The target was a bacterial VRR-NUC domain-containing protein.

Target sequence: MLEKDIEQYLVKRCKALGWLCPKFTSPGRRSVPDRIVIMPDARIAFVELKRGTIKASKAQAYEHDKLRKLGHLVFVIGSCQGVDRFIGEMS

Starting nanobody, numbered sequentially like the target: QVQLQESGGGLVQAGGSLRLSCAASGSNVSNGLMGWYRQAPGKQREFVAISLGGHTVDAGSVKGRFTISRDNAKNTVYLQMNSLEPEDTAVYYCNVQFRRKNYWGQGTQVTVSA

Every structure and binding effect described here came from computation, and none was measured.

In round 1, the Val57Phe variant was predicted to bind far less tightly than the starting design. Val57, in the binder's CDR2, had rested against target Pro22 and Phe24, but with phenylalanine no reliable pose emerged. The ring was probably too bulky for a space that suited a short, branched side chain.

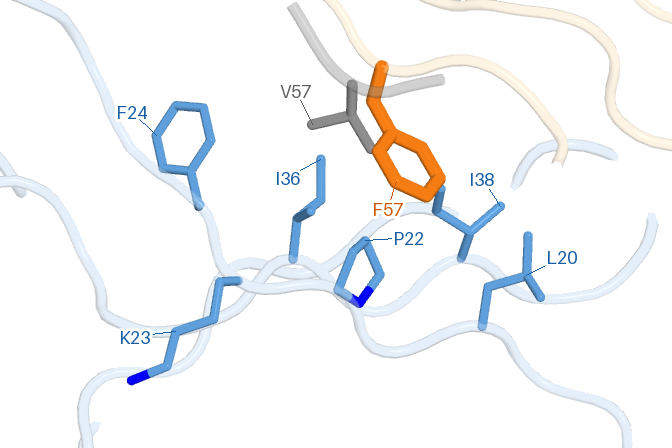
Val57Phe near target Pro22 and Phe24, with the old side chain gray, the new one orange and target residues blue. These views use one predicted model apiece and draw its polar contacts as dashes; the text counts only contacts that most of the models share.

Round 2 introduced Val57Asn + Gln97Glu + Arg100Lys, and the modelled target found this a much looser partner. Besides the nonpolar contacts of Val57, the substitutions affected CDR3, where Gln97 had hydrogen-bonded to the backbone of target Ala42 and Arg100 had leaned on target Gly71. The variant could not be placed confidently. Asparagine is a polar neighbor for Pro22 and Phe24, and glutamate lacks glutamine's hydrogen-bond donor, so either may have contributed.

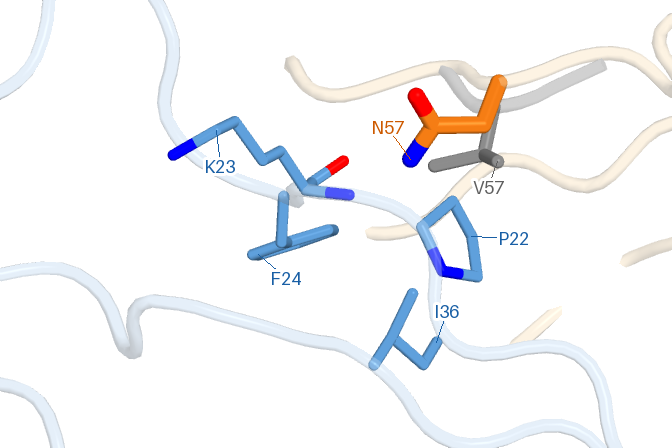
Val57Asn laid onto the earlier pose, beside target Pro22 and Phe24.

In round 3, Leu52Ser + His55Met + Gln97Val was a far weaker predicted binder than the starting design. In CDR2, Leu52 had contacted target Phe46, while His55 had lain against target Phe24, Arg29 and Val32. No dependable pose remained. Serine offers little nonpolar surface and valine cannot make the side-chain hydrogen bond of Gln97, but the individual costs were not separable.

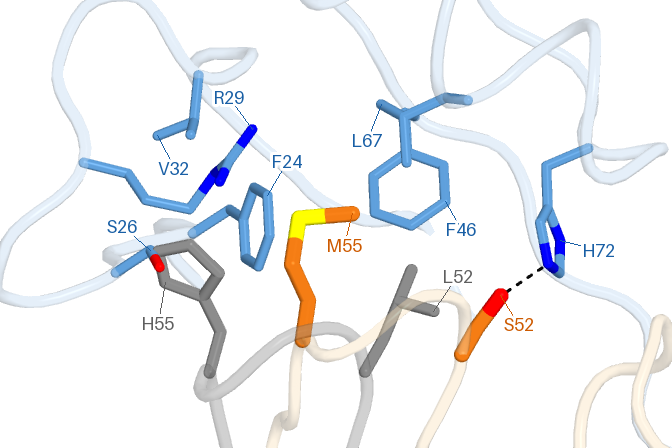
His55Met and Leu52Ser among target Phe24, Arg29, Val32 and Phe46.

The round 4 binder, with Leu33Pro + Leu52Gly + Arg99Lys, roughly matched the starting design in predicted binding, though in a different pose. Leu33 of CDR1 had touched target Ile44 and His72, whereas Pro33 met Leu17. Gly52 left target Phe46 and only grazed Lys15 and Ala16, and Lys99 of CDR3 lost arginine's faint contact with target Leu70. The tie therefore said little about what the original site tolerated, and the variant was not kept.

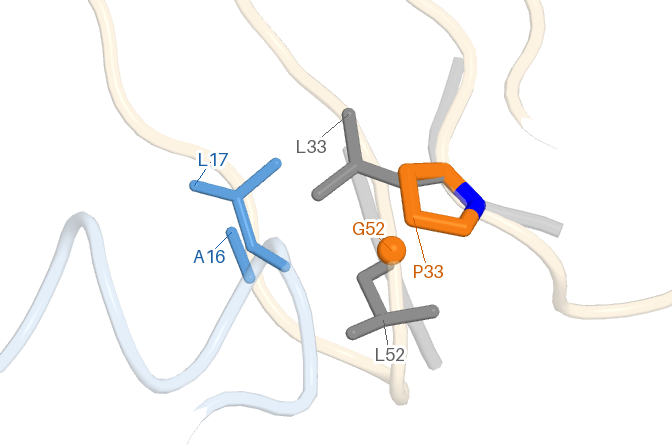
Leu33Pro and Leu52Gly near target Ala16 and Leu17, with the old binder laid onto the new pose.

With Leu33Ile + Ile50Trp + Leu52Tyr in place in round 5, computed binding was much weaker than for the starting design. The original residues had covered a largely nonpolar patch of the target, with Ile50 of CDR2 against Ile36 and the leucines against Ile44, His72 and Phe46. The variant had no convincing pose. Two large rings introduced together may have crowded this patch.

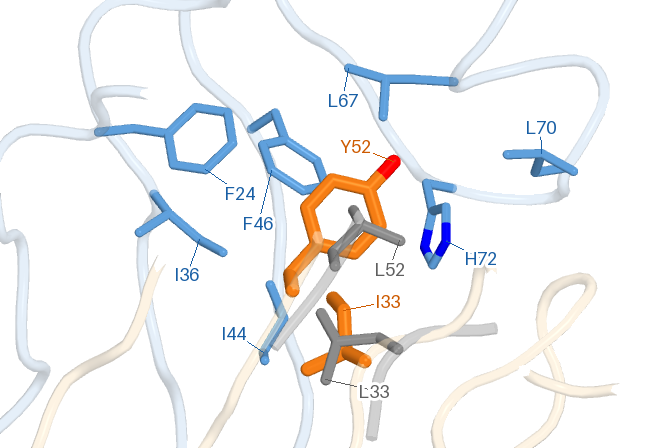
Leu52Tyr and Leu33Ile near target Ile44, Phe46 and His72.

In round 6, predicted binding strength for Leu52Met was far lower than for the starting design. Leucine's contact with target Phe46 gave way to an uncertain pose. Since methionine is also nonpolar and similar in size, shape or flexibility probably mattered here as well as hydrophobicity.

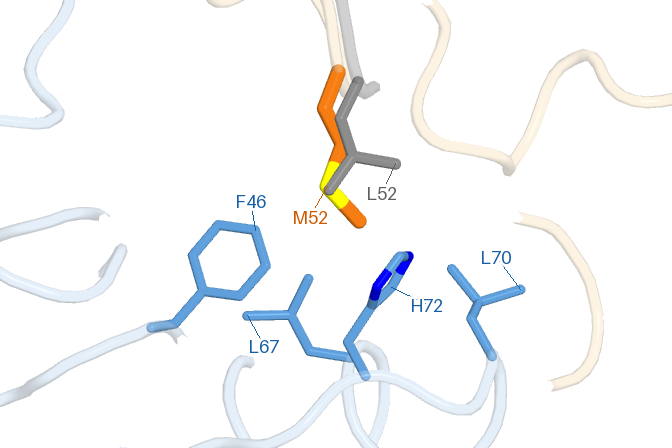
Leu52Met beside target Phe46, Leu67, Leu70 and His72.

The round 7 variant, Val57Phe + Asn95Phe + Asn102Met, was expected to bind far less tightly than the starting design. In CDR3, Asn95 had brushed target Ala42 and Asn102 had hydrogen-bonded to the backbone of target Asp41. No pose could be trusted. Val57Phe had been damaging by itself, so this showed only that the CDR3 substitutions did not rescue it.

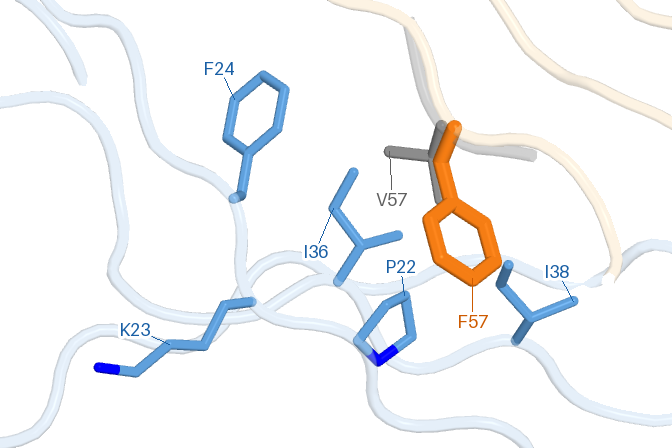
Val57Phe among target Pro22, Phe24, Ile36 and Ile38.

When round 8 introduced Leu33Gln, the target was predicted to find the binder a much looser partner. Leucine had fitted against target Ile44 and His72, and its replacement left the binding mode unresolved. Burying a polar amide against isoleucine would plausibly cost hydration without supplying a hydrogen bond in return.

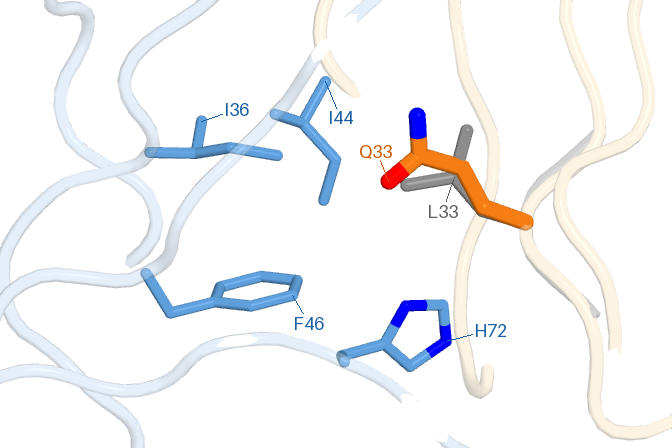
Leu33Gln laid onto the earlier pose, near target Ile44 and His72.

In round 9, Leu52Phe + Gln97Trp + Asn102Ile was a weaker predicted binder than the starting design, and it lacked a reliable pose. It enlarged the residue facing target Phe46 and removed the amides that had bonded to the target backbone at Ala42 and Asp41. Losing these polar anchors could explain the decline, leaving the effect of phenylalanine unknown.

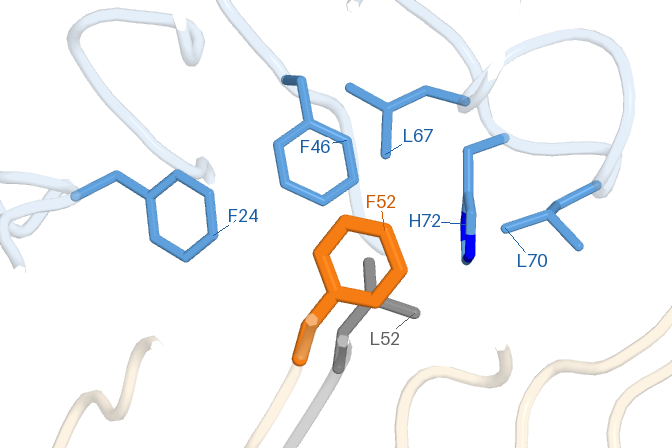
Leu52Phe near target Phe24, Phe46 and Leu70.

The round 10 binder, with Gly53Leu + His55Asn + Arg100Gly, far outbound the starting design in the predictions and became the best design so far. Gly53 of CDR2 had scarcely reached target Arg29, whereas leucine lay against Lys66 and Leu70 of a target helix. Asn55 retained histidine's contact with target Phe24, exchanged Arg29 and Val32 for Ser26, and hydrogen-bonded to the backbone of Thr25. Gly100 only skimmed target Leu70 and Gly71, and Asn102 lost its bond to target Asp41. The added packing and hydrogen bond in CDR2 probably outweighed the CDR3 losses, although no substitution was isolated.

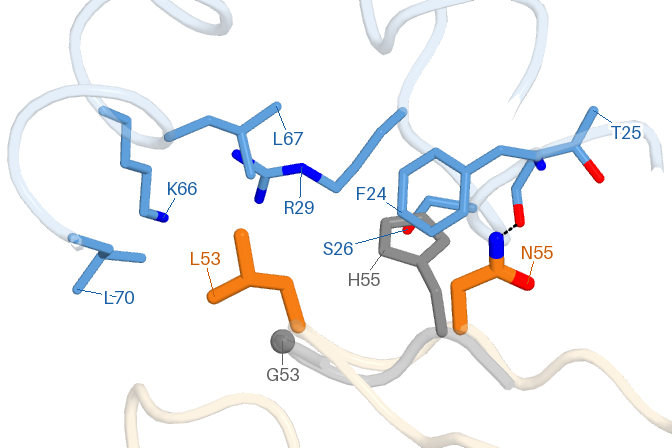
His55Asn and Gly53Leu with target Phe24, Thr25, Ser26, Lys66 and Leu70.

With Leu52Gln + Leu53Trp + Arg99Leu in place in round 11, modelled binding was far weaker than for the best design so far. The leucines had contacted target Phe46, Lys66 and Leu70, and Arg99 had shared a main-chain hydrogen bond with Leu70. No credible pose survived. A polar group at 52 or excess bulk at 53 could have been responsible.

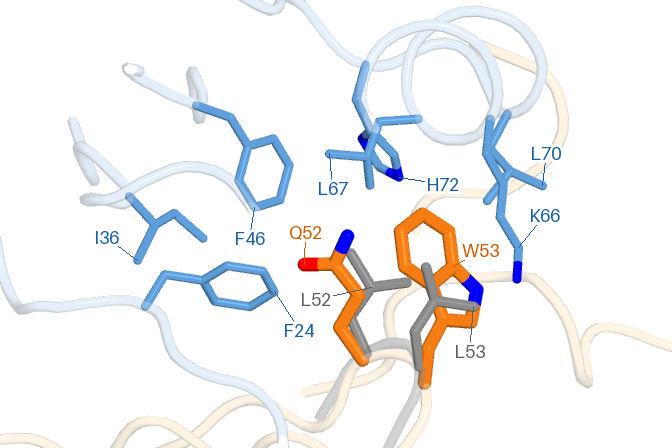
Leu53Trp and Leu52Gln laid onto the earlier pose, near target Phe46, Lys66 and Leu70.

In round 12, predicted binding strength for Ile50Leu was higher than for the best design so far, and the substitution was carried forward. Ile50 had by then been making only marginal contact with target Ile36, while leucine packed against it. Moving the branch one carbon outward apparently improved the fit to this strand without adding volume.

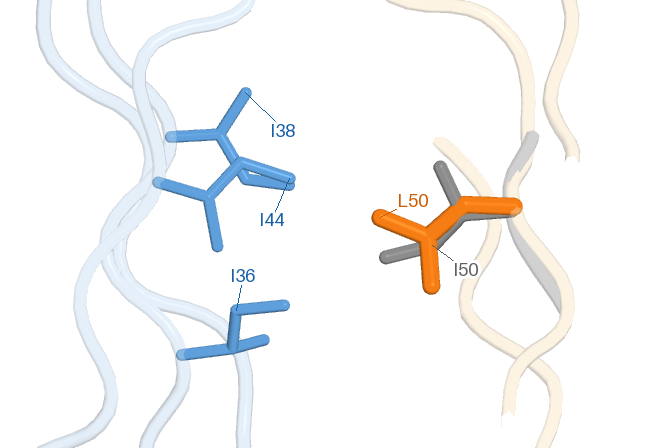
Ile50Leu facing target Ile36, Ile38 and Ile44.

Taken alone in round 13, Leu50Trp was predicted to bind far less tightly than the best design so far. Leucine's fit against target Ile36 was replaced by an indeterminate pose. As round 5 had hinted, there seemed to be too little room for an indole ring.

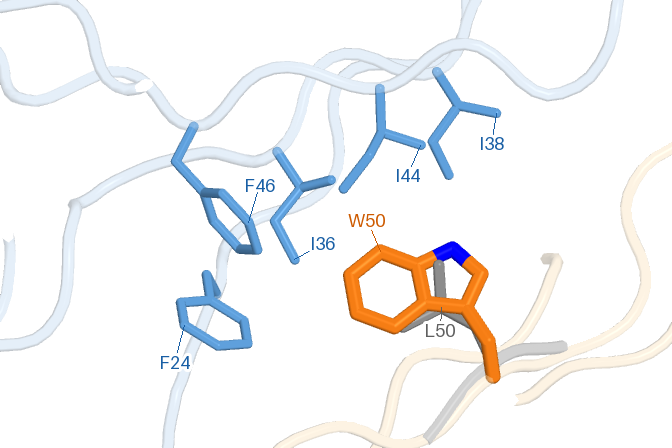
Leu50Trp among target Ile36, Ile38, Ile44 and Phe46.

Round 14 introduced Asn31Gly + Leu52Phe + Arg99Asn, and the modelled target found this an essentially unchanged partner. Phe52 extended leucine's contact with target Phe46 to Leu67, Leu70 and His72, and Asn99 made a main-chain hydrogen bond to Leu70, which arginine had only grazed in the round 12 model. Binder Leu50 also reached target Ile38, and Asn55 packed against Thr25 and regained its backbone bond there. However, Gly31 of CDR1 lost asparagine's contact with target Leu70, Leu53 also left Leu70, and Val57 left Ile36. Gains and losses apparently cancelled, and the variant was not kept.

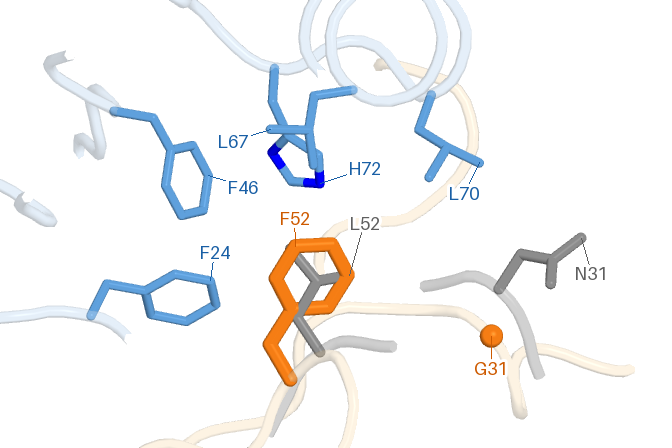
Leu52Phe and Asn31Gly near target Phe46, Leu67, Leu70 and His72.

In round 15, Gly32Asn + Leu52Phe + Arg99Tyr was a stronger predicted binder than the best design so far, and replaced it. Phe52 went beyond target Phe46 to contact Phe24, Leu67, Leu70 and His72. Tyr99 turned arginine's slight touch on target Leu70 into both packing and a main-chain hydrogen bond. Asn32 of CDR1 brushed Leu70, where glycine had made no lasting contact. Binder Leu53 traded Leu70 for target Phe24 and a backbone hydrogen bond to Ser26, Leu50 gained Ile38, and Val57 lost Ile36. Since round 14 had also contained Phe52, the advantage probably depended on tyrosine, Asn32 or the retained Asn31.

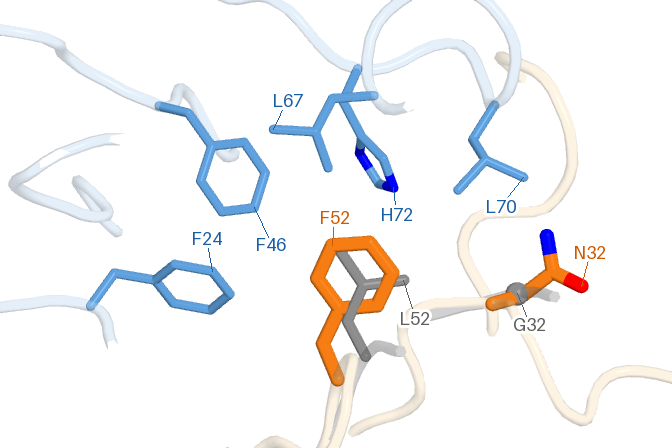
Leu52Phe and Gly32Asn near target Phe24, Phe46, Leu67, Leu70 and His72.

The round 16 binder, with Leu50Ser + Phe52Leu + Tyr99Phe, fell far short of the best design so far in predicted binding and could not be positioned reliably. The substitutions shrank the side chains covering target Ile36 and Ile38 and the cluster around Phe46, and removed a hydroxyl from the residue on Leu70. Serine was the likeliest culprit, since leucine at 52 had served in earlier designs and phenylalanine at 99 could still make a main-chain bond.

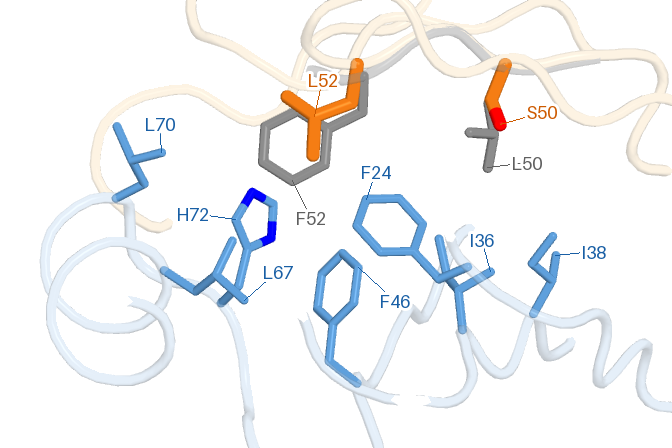
Phe52Leu and Leu50Ser laid onto the earlier pose, near target Ile36, Ile38 and Phe46.

With Leu53Lys in place in round 17, computed binding was far weaker than for the best design so far. Leucine had lain against target Phe24 and Arg29, with a backbone hydrogen bond to Ser26, whereas lysine yielded no secure pose. A positive charge near target Arg29 and Lys66 was probably unwelcome.

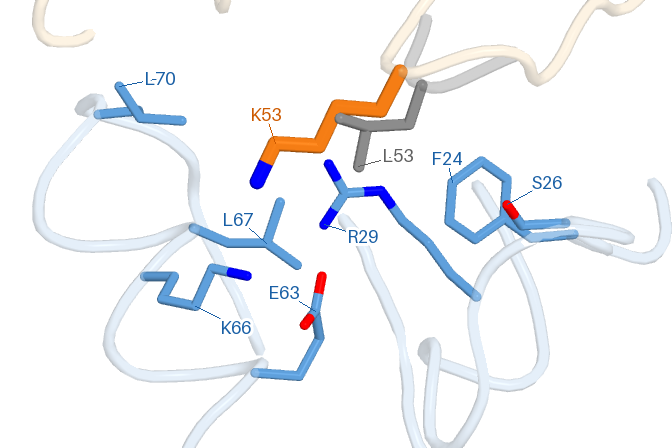
Leu53Lys among target Phe24, Ser26, Arg29 and Lys66.

The best design overall was that of round 15, which had a confidently modelled interface and far stronger predicted binding than the start. It carried Gly32Asn + Ile50Leu + Leu52Phe + Gly53Leu + His55Asn + Arg99Tyr + Arg100Gly.

Final sequence: QVQLQESGGGLVQAGGSLRLSCAASGSNVSNNLMGWYRQAPGKQREFVALSFLGNTVDAGSVKGRFTISRDNAKNTVYLQMNSLEPEDTAVYYCNVQFYGKNYWGQGTQVTVSA

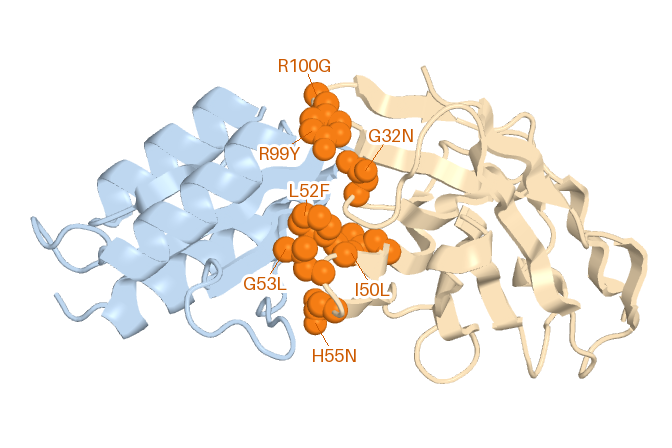
The final complex, with the target pale blue, the binder pale orange and side chains that differ from the start as orange spheres.

The predictions favored a binder that covered the target's nonpolar surface with closely fitted side chains, mostly from CDR2. Leu50 suited target Ile36 and Ile38, Leu33 suited Ile44 and His72, Leu53 suited Phe24 and Arg29, and the compact Val57 suited Pro22 and Ile38. Phe52 spanned the cluster of target Phe24, Phe46, Leu67, Leu70 and His72, though it appeared in a gain only with particular partners. Binder framework residues completed the cover, with Phe47 on target Leu20 and Ile38, and Tyr37 and Trp104 on Ala42.

Around this core, the favored design placed small or medium amides where they could hydrogen-bond, with Asn55 at target Thr25 and Gln97 at the Ala42 backbone, while Tyr99 combined packing with a main-chain bond at Leu70. Support for these residues came only from combined substitutions. The clearest things to avoid, each predicted to weaken binding on its own, were tryptophan at 50, phenylalanine at 57, glutamine at 33, methionine at 52 and lysine at 53.